Client: The target is a bacterial NIPSNAP family protein: MYQLRIYKVNPEKREAFHDRFKNHAMRIMQKYEFSMVAMWESFTEHDLEFIYILDWPDIETMKIQWEAFLADQEWIDIKKKMDLDIGEPVLQVTDRILNPIEYSPISTIQVP

The starting minibinder is: MEWLVEWLAEFLDEVMAKHESPLGEELRPLLGEFREAGKTNRVPAIKKALKKVYKAGSKAAEEYFDKEEKKRFKHLVDAVDNMAP

How does it sit?

Consultant: The structures and binding changes here are all computed, with no measurement to confirm them. Binder Asn41 and Val43 pair their backbones with the target strand at Val93 and Leu91. Binder helices 1 and 4 lie against the target's helical stretch from Met62 to Lys79. The binder's tail ends with Pro85 in a pocket of target Tyr7, Phe21, Met29, Trp66, Phe69 and Trp75.

Client: Is predicted binding lower or higher after M83P?

Consultant: Lower. This tail position keeps its backbone hydrogen bond to target Arg5, but neighbouring binder Asn82 loses its bond to target Trp75. Proline may constrain the tail awkwardly, despite new contacts elsewhere.

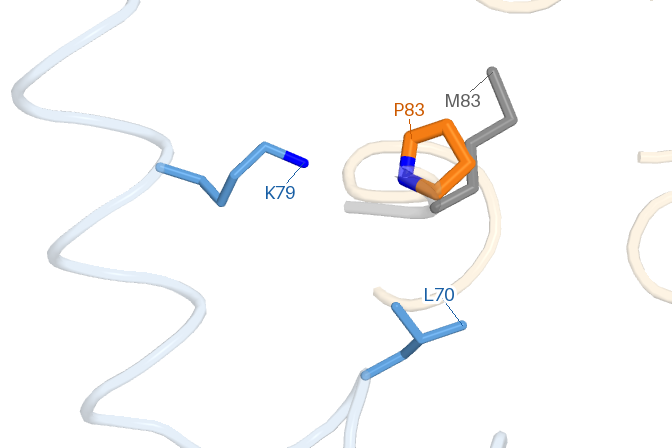
M83P with target Leu70 and Lys79, showing the old side chain in gray, the new in orange and target residues in blue. These views use one predicted model apiece and draw its polar contacts as dashes; the discussion ignores those that don't recur across predictions.

Client: Categorise L76Y: is it predicted to enhance affinity, reduce it, or be neutral?

Consultant: Neutral. On helix 4, leucine and tyrosine both merely graze target Glu67, so the ring seems to add little.

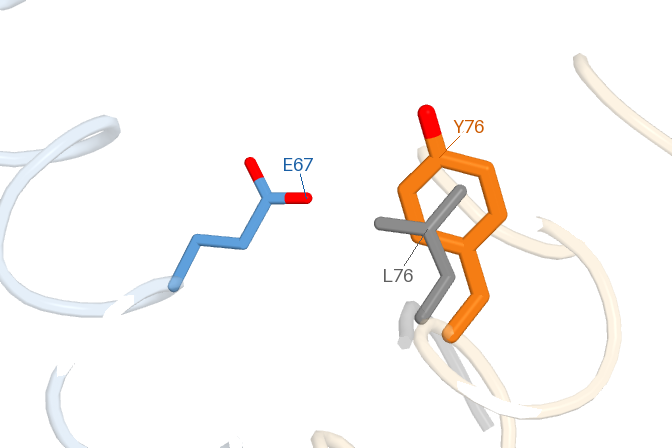
L76Y with target Glu67.

Client: Judge the R42E variant: does modelled binding drop?

Consultant: No, it holds steady. Like arginine, glutamate at this loop position rests against target Gln92. It adds a hydrogen bond there, to no evident benefit.

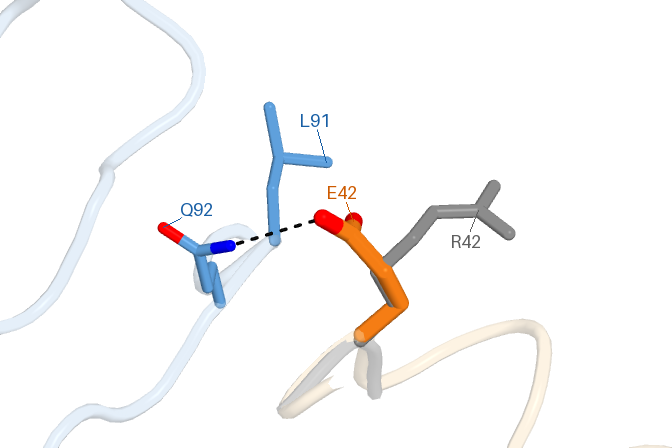
R42E with target Leu91 and Gln92.

Client: Suppose R42M were present. Would you expect a poorer binder?

Consultant: No, one about as good as the parent. Methionine keeps the contact with target Gln92, suggesting that charge matters little here.

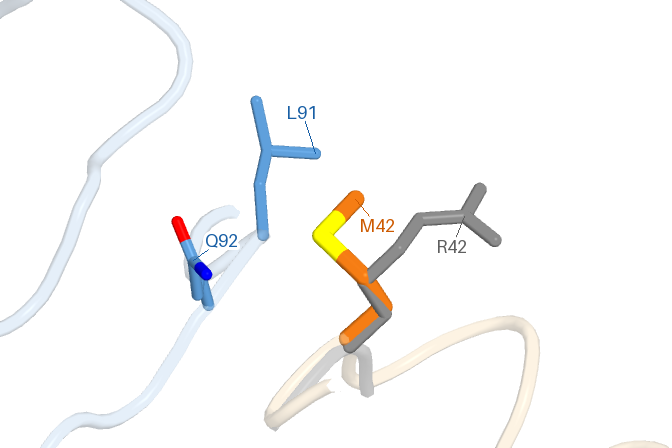
R42M with target Leu91 and Gln92.

Client: Does M1Y lower or raise predicted binding?

Consultant: It lowers it. Both residues lie against target Val93 from the binder's N-terminus, so the contacts leave the loss unexplained. Flexible methionine may fit better than a rigid ring.

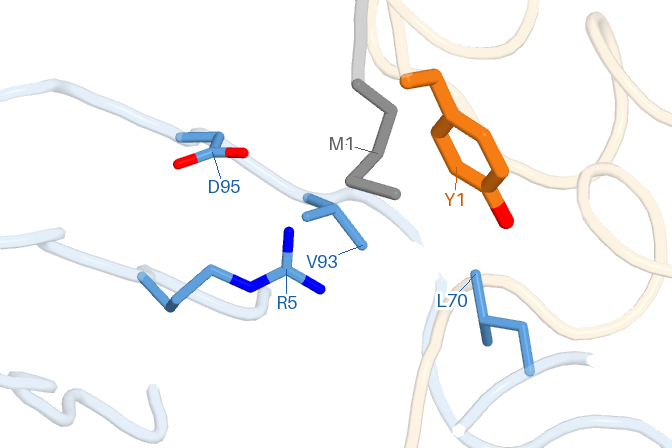
M1Y with target Arg5, Leu70, Val93 and Asp95.

Client: How would you categorise the computed effect of V43G?

Consultant: Strongly affinity-reducing. Binder Val43, in helix 3, nestles against target Val90, Leu91 and Gln92 and bonds to the Leu91 backbone. With glycine, the complex cannot be modelled reliably. Removing the hydrophobic side chain and loosening the backbone probably undoes an anchor.

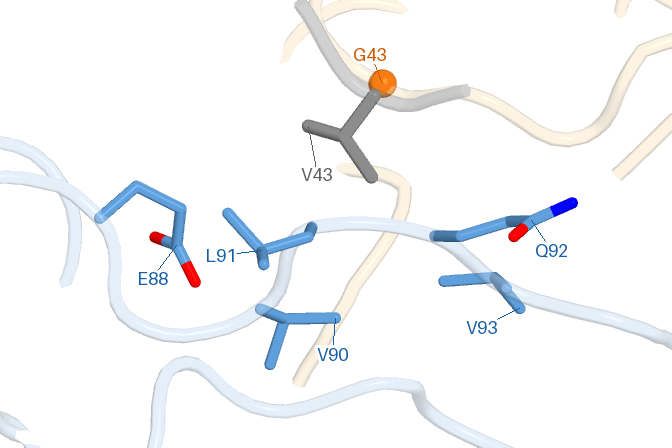
V43G with target Glu88, Val90, Leu91, Gln92 and Val93.

Client: Does predicted binding drop with P85A?

Consultant: No, it climbs, and this variant becomes the parent. Alanine gives up target Met29 and Trp66 but still touches Tyr7, Phe21, Phe69 and Trp75. Its backbone keeps the hydrogen bond to target Arg20 and adds one to Tyr7. Shedding the proline ring may let the chain end settle better while staying nonpolar.

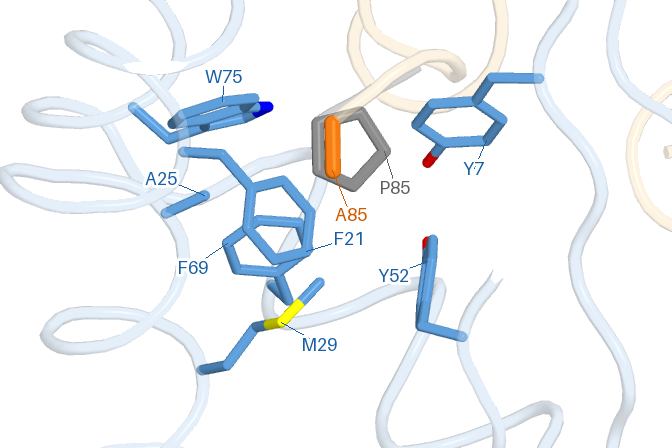
P85A with target Tyr7, Phe21, Ala25, Met29, Tyr52, Phe69 and Trp75.

Client: Would R42K make a poorer binder in the predictions?

Consultant: No, about as good as before. This parent's arginine only brushes target Leu91 and Gln92, and lysine sits more closely against Gln92. The position appears tolerant.

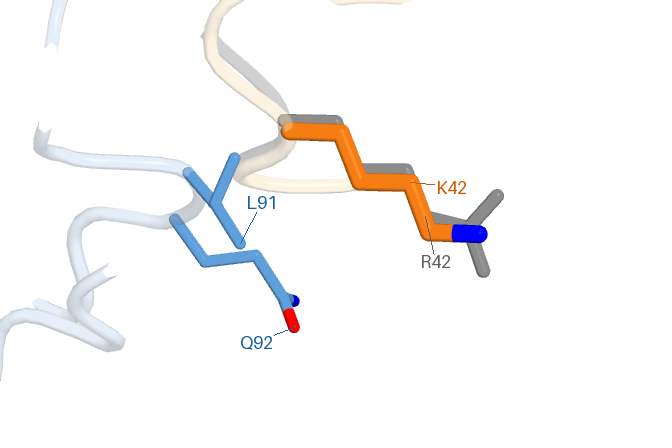
R42K with target Leu91 and Gln92.

Client: Is modelled binding lower or higher after A84L?

Consultant: Much lower. Binder Ala84 tucks against target Val90, with its backbone bonded to target Lys79. Leucine yields no trustworthy binding arrangement, plausibly because its bulk keeps the tail from seating.

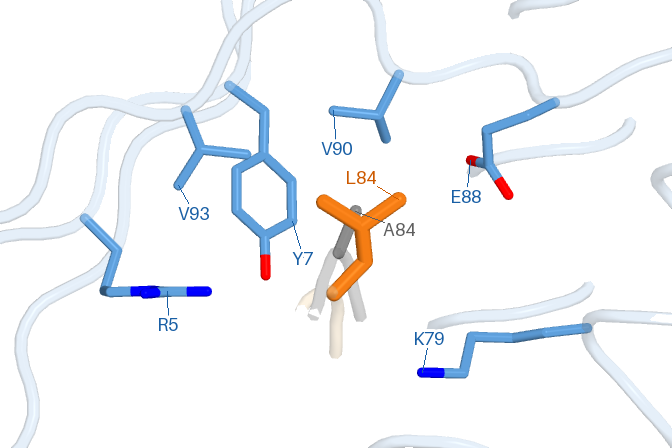
A84L with target Arg5, Tyr7, Lys79, Glu88, Val90 and Val93.

Client: Which predicted category does A79E fall into?

Consultant: Affinity-reducing. Alanine on helix 4 lightly touches target Glu67 and Leu70. Glutamate presses against both, bringing its negative charge close to that of Glu67, and repulsion is the likely cost. Binder His75 also loses hold of Glu67, and binder Trp3 loses its hydrogen bond to target Asp95.

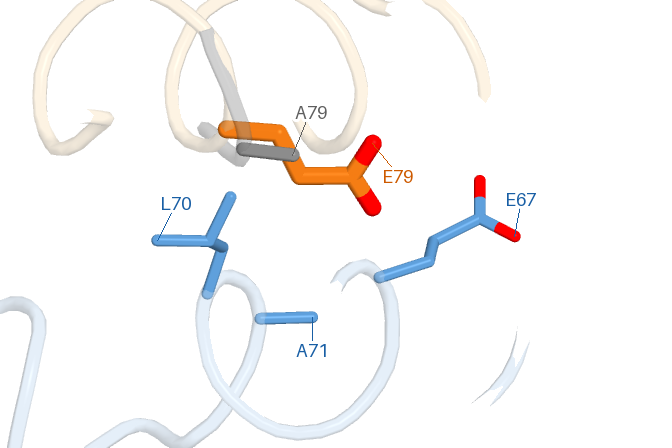
A79E with target Glu67, Leu70 and Ala71.

Client: Judge N82H: does computed binding drop?

Consultant: Yes, it drops. At the end of helix 4, histidine still meets target Ile76 and Lys79, but the backbone hydrogen bond involving target Trp75 disappears. Compact asparagine seems to suit that geometry better.

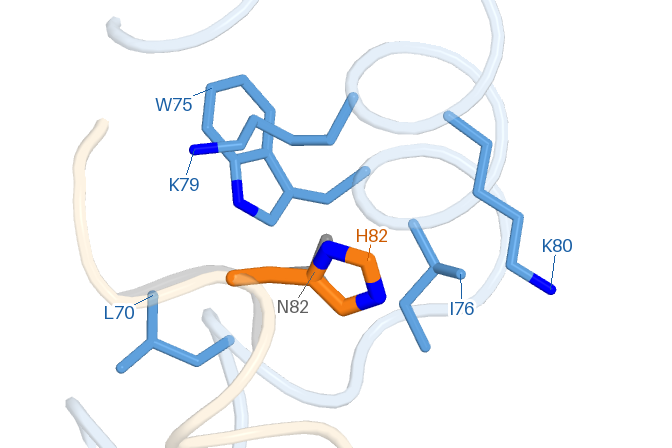
N82H with target Leu70, Trp75, Ile76, Lys79 and Lys80.

Client: Suppose the binder carried L76R. Would you expect it to be poorer?

Consultant: No, better, so the mutation joins P85A in the parent. Leucine grazed target Glu67 and arginine has no persistent partner, so direct contacts don't explain the gain. Binder Leu4 and Ala79 now reach target Leu70, and binder Ala84 regains a backbone bond to target Arg20, though binder Arg72 and His75 lose their bonds to Glu67. Positive charge near that acidic residue may help.

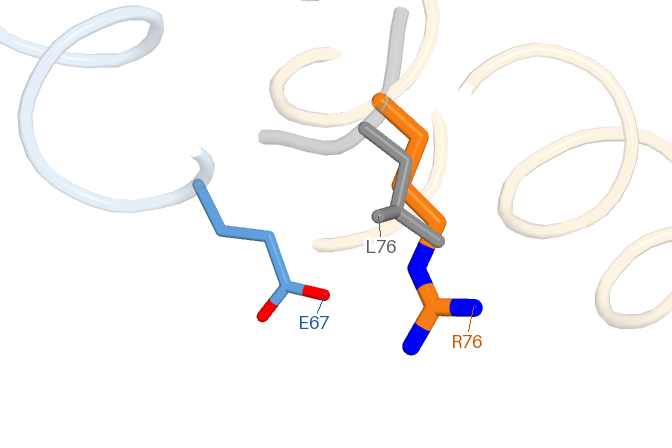
L76R with target Glu67.

Client: Is predicted binding lower or higher after L4H?

Consultant: Lower. Either residue touches target Leu70 from helix 1, but polar histidine is presumably a worse partner for that greasy side chain.

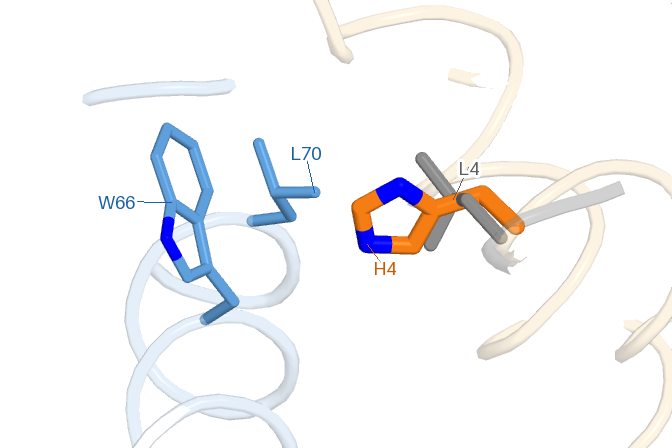
L4H with target Trp66 and Leu70.

Client: Categorise A85S by its expected effect on affinity.

Consultant: Sharply affinity-reducing. Serine hydrogen-bonds to target Tyr7 and still touches Phe69, but loses Phe21, Trp75 and the backbone bond to Arg20. Binder Ala84 also lets go of Arg20. A hydroxyl is probably costly to bury in this aromatic pocket.

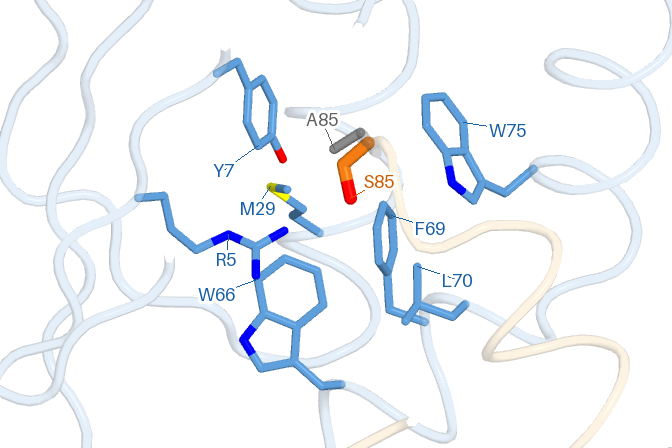
A85S with target Arg5, Tyr7, Met29, Trp66, Phe69, Leu70 and Trp75.

Client: Judge the W7L variant: does modelled binding drop?

Consultant: No, it climbs, and W7L enters the parent. Tryptophan on helix 1 leaned on target Glu67, whereas leucine only skims Lys63 and Glu67. Binder His75 now hydrogen-bonds to Glu67, binder Arg76 reaches it too, and binder Trp3 meets target Met62. Removing the large ring may make room for them, although binder Met83 loses its bond to target Arg5.

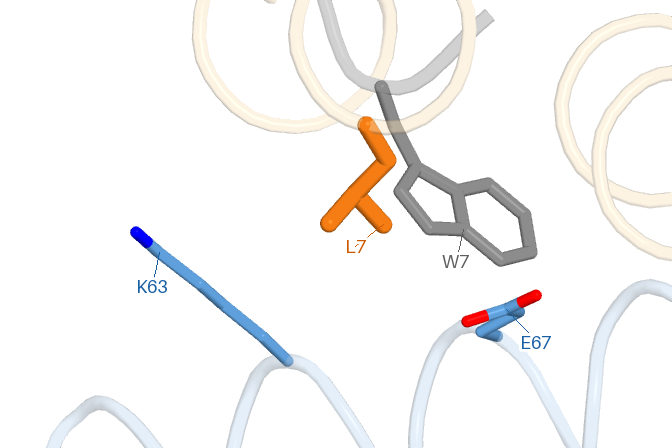
W7L with target Lys63 and Glu67.

Client: Suppose H75R were present. Would the binder be predicted to be poorer?

Consultant: No, about as good, so histidine stays. From helix 4 it hydrogen-bonds to target Glu67 and touches Ala71. Arginine forms a salt bridge with Glu67 but loses Ala71, apparently an even trade.

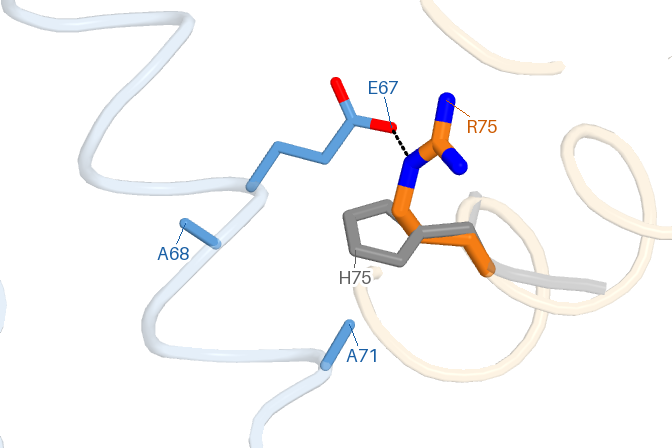
H75R with target Glu67, Ala68 and Ala71.

Client: Which design comes out best overall?

Consultant: The one carrying W7L/L76R/P85A. It is predicted to bind far better than the start, and its interface is modelled with confidence. Its sequence is: MEWLVELLAEFLDEVMAKHESPLGEELRPLLGEFREAGKTNRVPAIKKALKKVYKAGSKAAEEYFDKEEKKRFKHRVDAVDNMAA

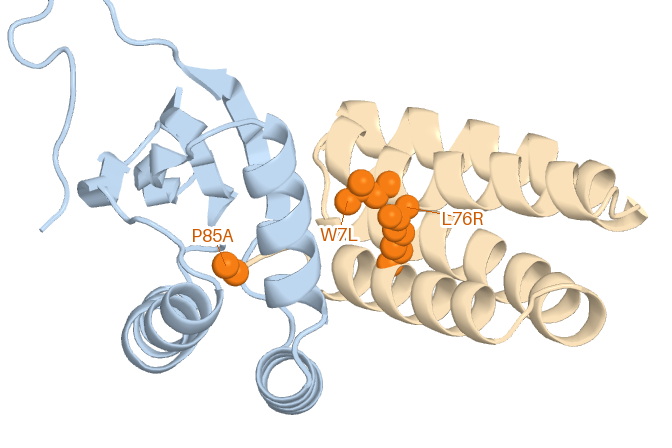
The final complex, with the target pale blue, the binder pale orange and side chains that differ from the start as orange spheres.

Client: What does this target want from a binder?

Consultant: The predictions favor a small, nonpolar tail: binder Ala84 against target Val90 and Ala85 in the aromatic pocket, with their backbones bonded to target Arg20, Lys79 and Tyr7. They also favor binder Val43 on the target's strand, supported by backbone pairing from Asn41, while neighbouring position 42 accepts either charge or none.

Along the target's helices, they favor binder Leu4 against target Leu70 and Asn82 beside target Trp75. Binder Trp3 contacts target Met62, Lys63, Trp66 and Asp95, though no variant tests it. Around target Glu67, the preferred binder residues are leucine at 7, histidine or arginine at 75, and arginine at 76, which forms a salt bridge in the final model.

The largest predicted losses come from glycine at binder position 43, bulk at 84 and a hydroxyl at 85. The predictions also argue against negative charge at 79, proline at 83, tyrosine at 1, and histidine at 4 or 82.